# A nanobody against bacteriohemerythrin

A tryptophan in a loop near the N-terminus marks this site on bacteriohemerythrin, a bacterial oxygen-binding iron protein. The rest of the site is largely helical.

Target sequence: MLKHNLYIIWKSDNELGIPVVDEQHRAIISVINTLHYFTIHNMGKEVLESILITLKEYTKYHFMLEENVMEMEGYPDFDHHQKLHNQLAIKMKQISSKIKIEHDPGELLKFLRDWWLNHICVEDRKYAEFINNKTGGV

Starting nanobody: QVQLQESGGGLVQPGGSLRLSCAASGSTISGNTVGWYRQAPGKQREPVAISLLPGFTLYAEPVKGRFTISRDNAQNKVYLQMNSLKPEDTAVYYCWLLVLSAPPLSWGQGTQVTVSS

Here is the predicted structure of the unmutated complex.
Amino acid sequence: MLKHNLYIIWKSDNELGIPVVDEQHRAIISVINTLHYFTIHNMGKEVLESILITLKEYTKYHFMLEENVMEMEGYPDFDHHQKLHNQLAIKMKQISSKIKIEHDPGELLKFLRDWWLNHICVEDRKYAEFINNKTGGV
Amino acid sequence: QVQLQESGGGLVQPGGSLRLSCAASGSTISGNTVGWYRQAPGKQREPVAISLLPGFTLYAEPVKGRFTISRDNAQNKVYLQMNSLKPEDTAVYYCWLLVLSAPPLSWGQGTQVTVSS
């Protein structure tokens, strides 16, 4: 199990330049890091489930915002991006249904870190750059 | 360096109230997860209240409905309002802050709460 490697260090170059999106990204990373802390310290199971429910609900809210922004701005790869959002929802359901007995908590944390860092830094940056180029690249 | 300082603990009778305060310096609480832990004699440290996000708070079952966590981002402080206190709430209460820009989790020094007749 990769103990301290799973904590996500947020840096200014992770910011996309869209304030509401950046705020929600920081919120998502904070919830993931909280899950990491409680998992490493083997804290009570009752709070772990609540943290996961919060992450799921906030993710749904966040994806609605991003998809609205992409549609409003005419982002050409919107369909691909939406598929990525849907794939996370499916994977989260699969992981949630198997957490109780056989899944390593480290596997869930590694998945969340890898997925969210890649999604934010690679996939979300594509639509953010598209928007910036329409407005003169500021 | 992040520093946290708890205050507001003390001796109180069962059914009484206390308000704990945590002043943060070296980092902002805005945008970070904050919370309260407690440790009773002979027990492991346990979460009491967690403010994950604005509008998203979690409470341990024994304190639900009695304790309330809140923030003052302008003064960089976290509070824990404790009502209807019981002897089993006797513990050292610790503030904590999870900083996105640097590990590890930051802890305060703790403040003693004693609920006794």

All structures and binding outcomes here are computed, not measured. Residues are numbered sequentially along each chain, not by an antibody scheme. Each candidate is made from, and compared with, the template: the best design so far.

## 1. S101V

The binder's S101, in CDR3, only grazes target I9 and W10. Which is predicted to bind more tightly, the S101V candidate or the template?

The template, by far. The candidate has no reliable pose. So light a contact does not explain this, though the loop may need a small, polar residue here.

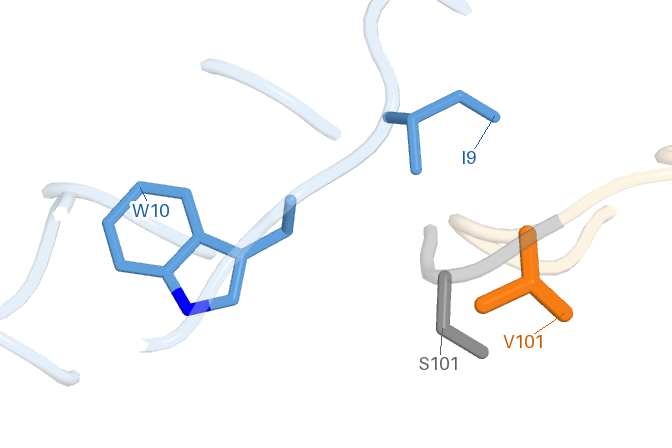
S101V near target I9 and W10, with the old side chain gray, the new one orange and target residues blue. The close-ups each come from a single predicted structure, whose polar contacts are dashed; some don't hold up in repeat predictions, and the text doesn't count them.

## 2. W96T

The binder's W96, at the base of CDR3, rests against target F38. True or false: W96T is predicted to favor binding.

False; it disfavors it. Threonine makes no lasting contact, and binder P103 loses target I9, although binder L52 gains target I51. Threonine is probably too short to replace the aromatic packing.

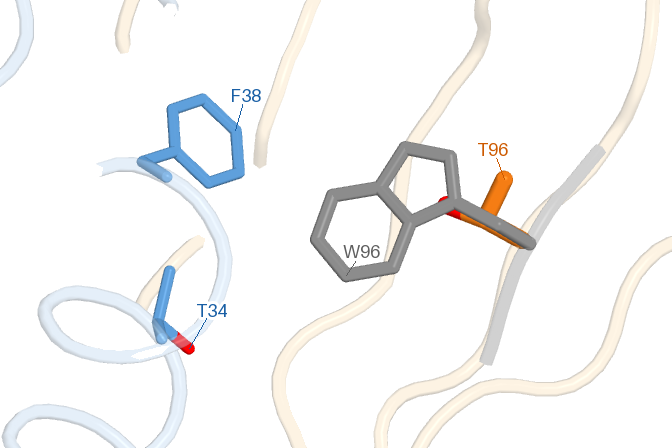
W96T with target T34 and F38.

## 3. L58Q and P103K

The binder's L58, in CDR2, lies against target S50 and I51, and its P103, in CDR3, against target I9. Do L58Q and P103K together weaken or strengthen the predicted grip?

They weaken it greatly, leaving no trustworthy pose. Both put polar groups beside an isoleucine, a plausible cost, but their effects cannot be separated.

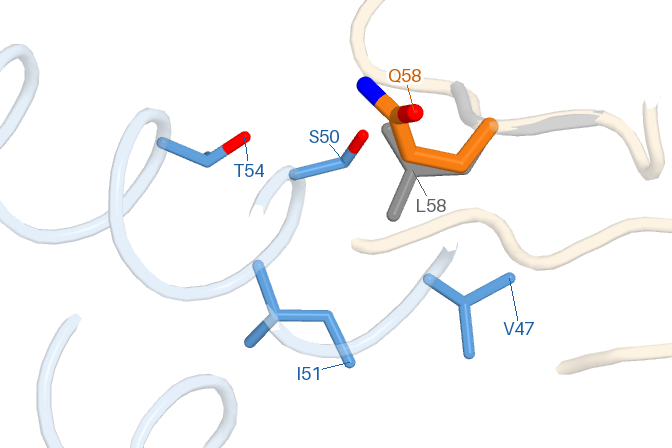
L58Q, laid onto the template's pose, with target V47, S50, I51 and T54.

## 4. L98R

The binder's L98, in CDR3, touches target Y7 and N33. Does L98R leave predicted binding better or worse?

Far worse. The model cannot place the candidate with confidence. A long, charged arginine probably fits poorly where a compact hydrocarbon sat.

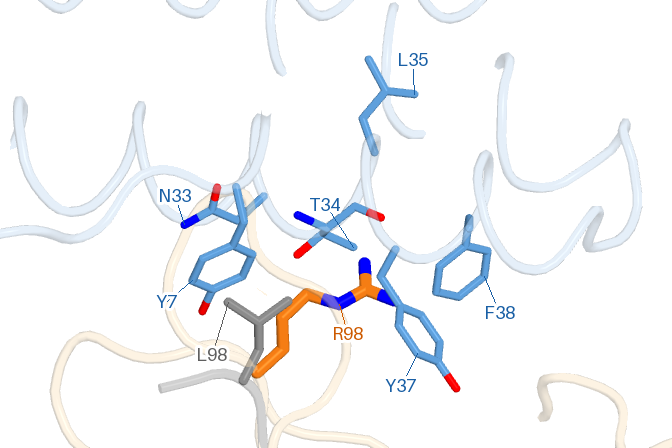
L98R, laid onto the template's pose, with target Y7, N33, T34, L35, Y37 and F38.

## 5. N32A and P103L

The binder's N32, in CDR1, brushes target S30, while its P103 meets target I9. Which is expected to bind more tightly, the template or the candidate with N32A and P103L?

The template, by a wide margin; the candidate's pose is uncertain. Both candidates lacking P103 fare badly, so its rigid ring may shape CDR3, but each carries a second mutation.

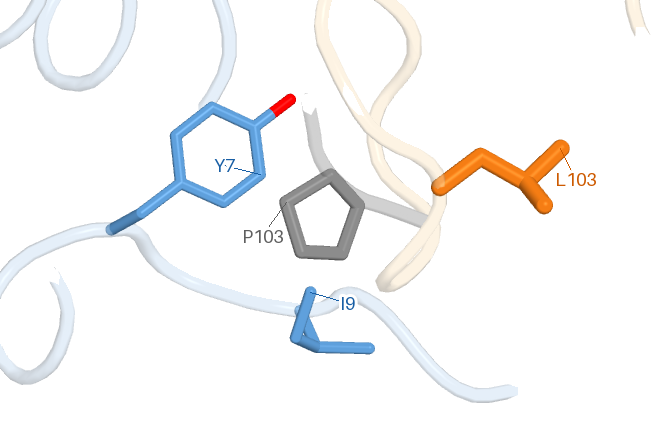
P103L, laid onto the template's pose, with target Y7 and I9.

## 6. T33W and V99Y

The binder's T33, in CDR1, hydrogen-bonds to target S30 and T34, and the backbone of its V99, in CDR3, bonds to target Y7. True or false: T33W with V99Y favors binding in the model.

False; the pair strongly disfavors it, and no dependable pose emerges. Tryptophan removes threonine's hydroxyl, and either new ring could crowd the interface. Neither mutation can be singled out.

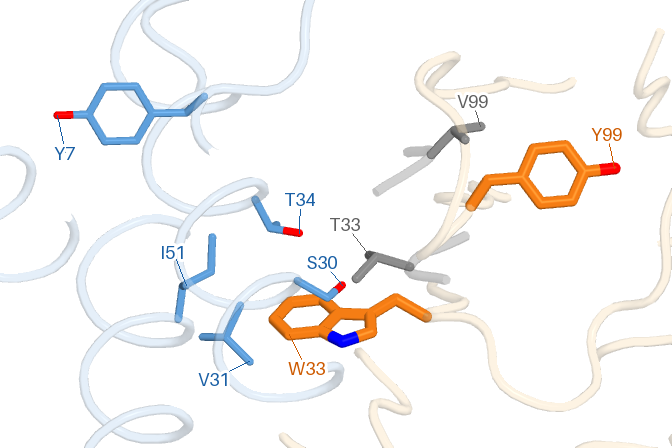
T33W and V99Y with target Y7, S30, V31, T34 and I51.

## 7. L105T

The binder's L105, in CDR3, leans on target Y37. Does L105T weaken or strengthen the modelled grip?

It weakens it sharply, with no convincing pose. Shorter and more polar, threonine probably covers the tyrosine ring less well.

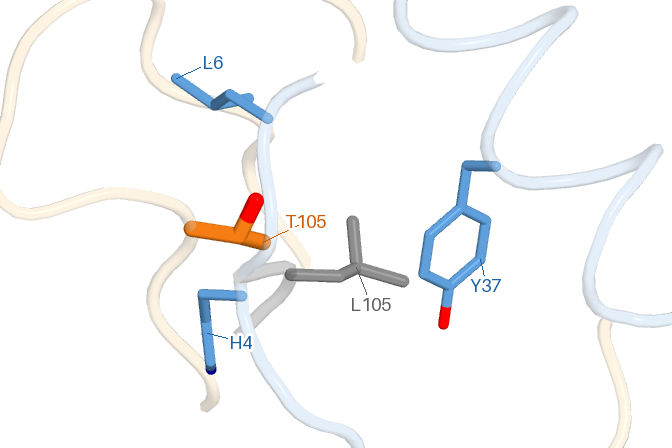
L105T with target H4, L6 and Y37.

## 8. L52F

The binder's L52, in CDR2, sits against target T34 and T54. Is predicted binding better or worse with L52F?

Better. Phenylalanine keeps both contacts and adds target V31, although the binder's framework Y37 loses touch with the target's Y37. The larger ring likely fills spare room between the two target helices. L52F joins the template.

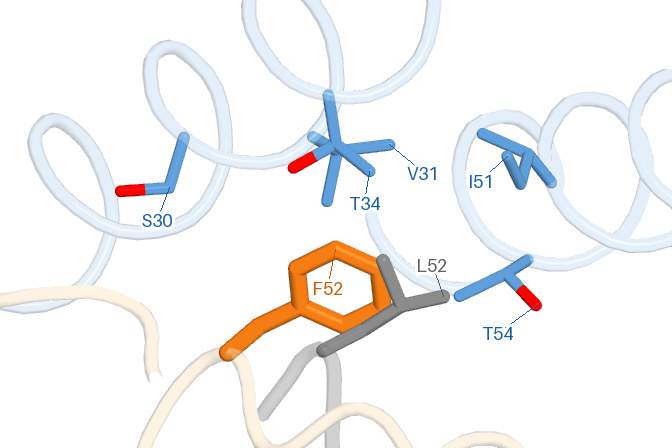
L52F with target S30, V31, T34, I51 and T54.

## 9. V99I

The binder's V99 hydrogen-bonds to target Y7 through its backbone. Which should bind more tightly in the model, the V99I candidate or the template?

Neither; they look equivalent. Isoleucine keeps the bond, which presumably tolerates a similar branched side chain. The template retains valine.

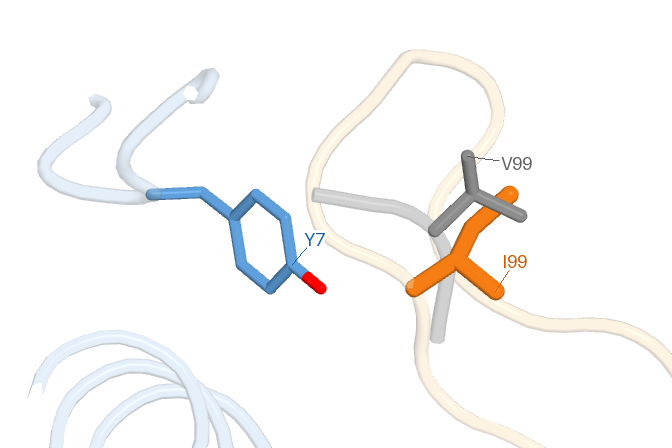
V99I with target Y7.

## 10. F56L

The binder's F56, in CDR2, contacts target T54 and Y58. True or false: F56L is expected to favor binding.

True. Leucine touches the same residues, so the contacts do not explain the gain; it may simply fit more comfortably beside the tyrosine. F56L is carried forward.

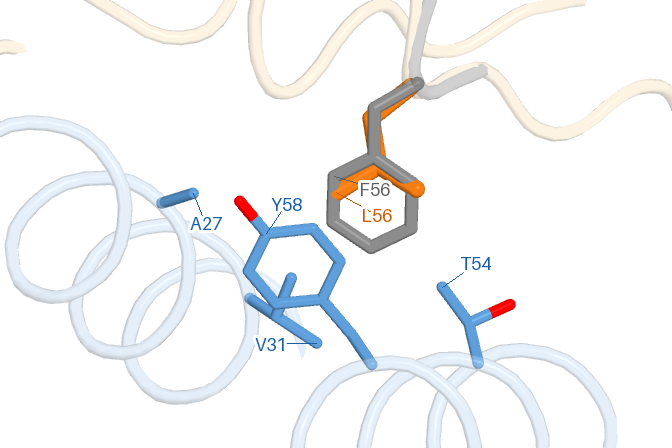
F56L with target A27, V31, T54 and Y58.

## 11. L98A

The binder's L98 now nestles against target Y7, N33 and T34. Does L98A weaken or strengthen the computed grip?

It weakens it. Alanine holds no steady contact with the target. Together with L98R, this suggests that the position needs a nonpolar side chain of about leucine's size.

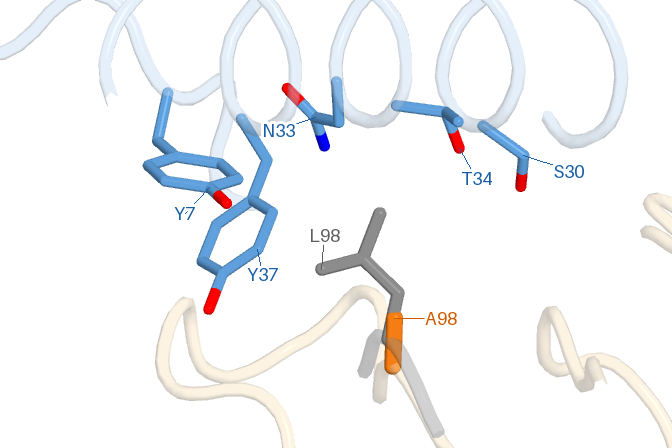
L98A with target Y7, S30, N33, T34 and Y37.

## 12. V99I

In the template with F52 and L56, the binder's V99 still bonds to target Y7 through its backbone. Does V99I leave predicted binding better or worse here?

Neither; it looks about equal. The bond persists, and the extra carbon apparently adds nothing useful. Valine stays.

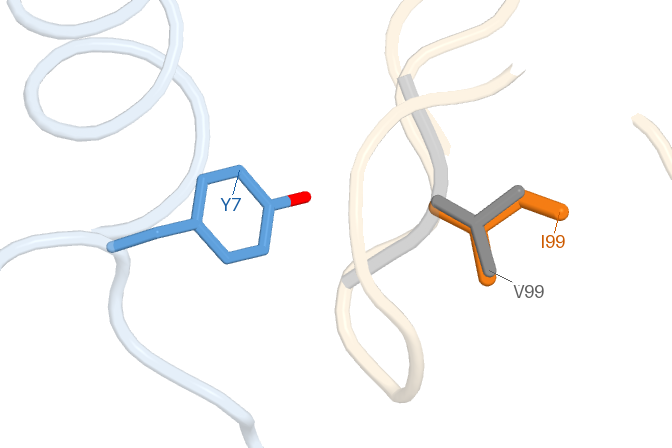
V99I with target Y7, in the template carrying F52 and L56.

## 13. L100K

The binder's L100, in CDR3, makes a backbone-to-backbone hydrogen bond with target W10 and tucks against target W10, R26, I29 and S30. Which is predicted to bind more tightly, the L100K candidate or the template?

The template, by far. Those contacts vanish and lysine's positive charge lies near target R26, while binder I50 picks up target I51. Lost hydrophobic packing and charge repulsion probably both contribute.

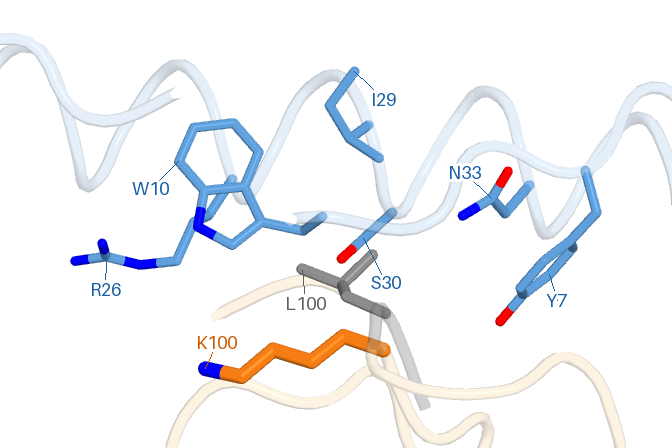
L100K with target Y7, W10, R26, I29, S30 and N33.

## 14. S30R and L53G

The binder's S30, in CDR1, has no lasting target contact, and its L53, in CDR2, touches target A27. True or false: S30R with L53G is predicted to favor binding.

True. Neither new residue holds a steady contact, but the backbone of binder F52 gains a hydrogen bond to target S30, and binder P47 reaches target G44. The gain comes despite binder E46 approaching the like-charged target E46. Glycine may let CDR2 settle closer, though neither mutation is tested alone. Both enter the template.

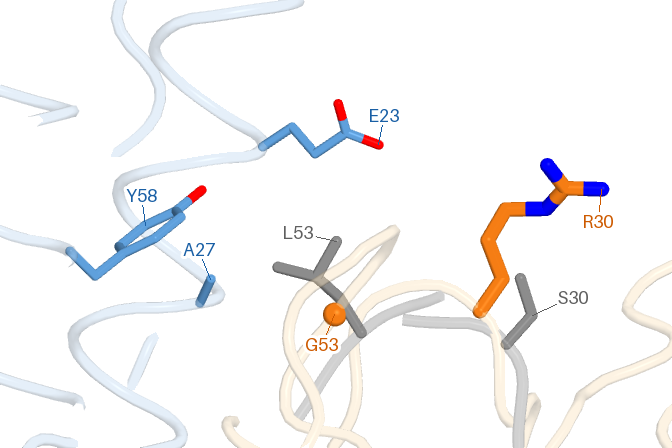
L53G and S30R with target E23, A27 and Y58.

## 15. S101F

The binder's S101 still just skims target I9 and W10. Does S101F weaken or strengthen the predicted grip?

It weakens it. Phenylalanine only grazes target I9. Binder F52 gains target I51 and binder L98 gains target Y37, but the binder's framework W107 loses that tyrosine. The ring seems to shift the interface without finding a pocket.

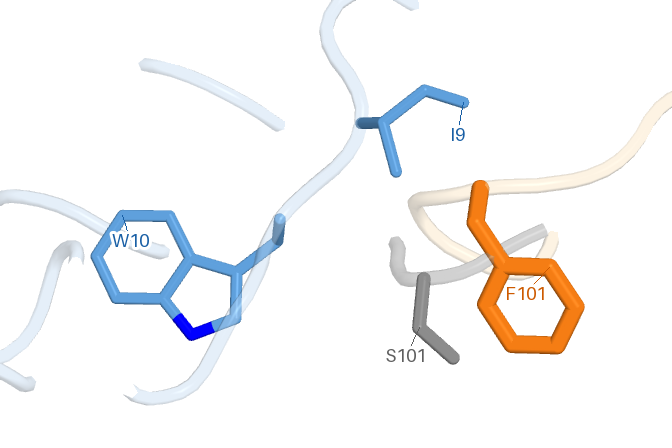
S101F with target I9 and W10.

## 16. L56P

The binder's L56 lies against target T54 and Y58. Is modelled binding better or worse with L56P?

Worse. Proline keeps both contacts, and binder L98 and V99 regain target Y7. However, binder F52 loses its hydrogen bond to target S30, and binder L58 loses target V47. Proline's constrained backbone may distort CDR2.

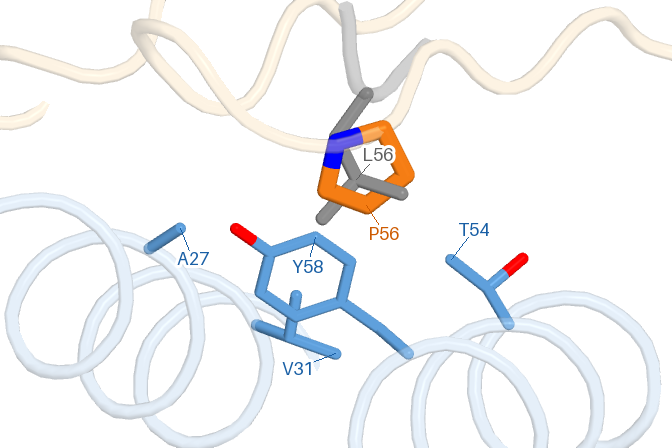
L56P with target A27, V31, T54 and Y58.

## 17. S101W

The binder's S101 sits at the fringe of target I9 and W10. Which is expected to bind more tightly, the S101W candidate or the template?

The template. Tryptophan makes only glancing contact with the same pair, and binder W107 loses target Y37. Valine, phenylalanine and tryptophan all trail serine, suggesting that hydrophobic bulk is unhelpful here.

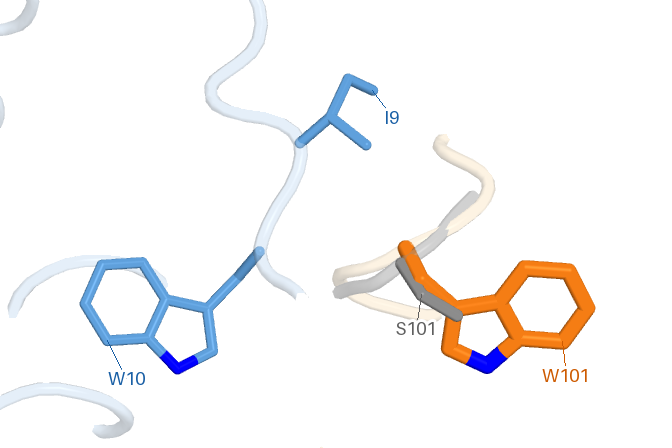
S101W with target I9 and W10.

## What the target wants

The best design is candidate 14, carrying S30R, L52F, L53G and F56L. It is predicted to bind far better than the start, with a confidently modelled interface.

Final sequence: QVQLQESGGGLVQPGGSLRLSCAASGSTIRGNTVGWYRQAPGKQREPVAISFGPGLTLYAEPVKGRFTISRDNAQNKVYLQMNSLKPEDTAVYYCWLLVLSAPPLSWGQGTQVTVSS

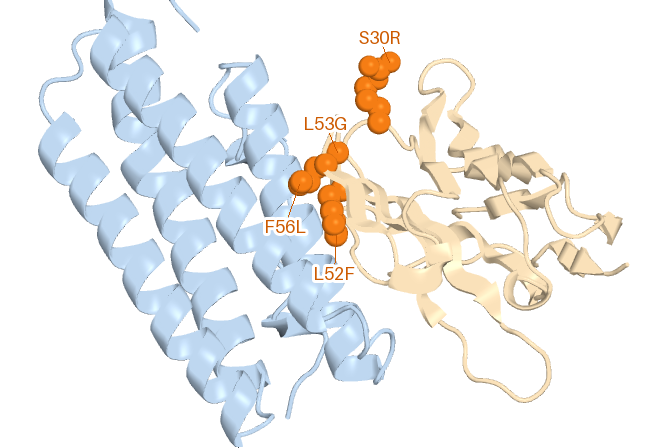
The final complex, with the target pale blue, the binder pale orange and side chains that differ from the start as orange spheres.

The predictions favor a largely hydrophobic CDR3. Binder L100 fills the patch formed by target W10, R26, I29 and S30 and bonds to the W10 backbone. Binder W96 supplies a large ring for target F38, while binder L98 and L105 supply medium nonpolar side chains for target N33 and Y37.

In CDR2, they favor an aromatic ring at binder position 52, against target V31, T34 and T54, and leucine at 56, against target T54 and Y58. Glycine at 53 and arginine at 30 are supported only as a pair. Binder T33, L58 and P103 also contact the target and seem worth keeping, though they are changed only in double mutants.

The predictions argue against positive charge at binder positions 98 and 100, shorter side chains at 96, 98 and 105, proline at 56, and hydrophobic replacements for the small, polar S101.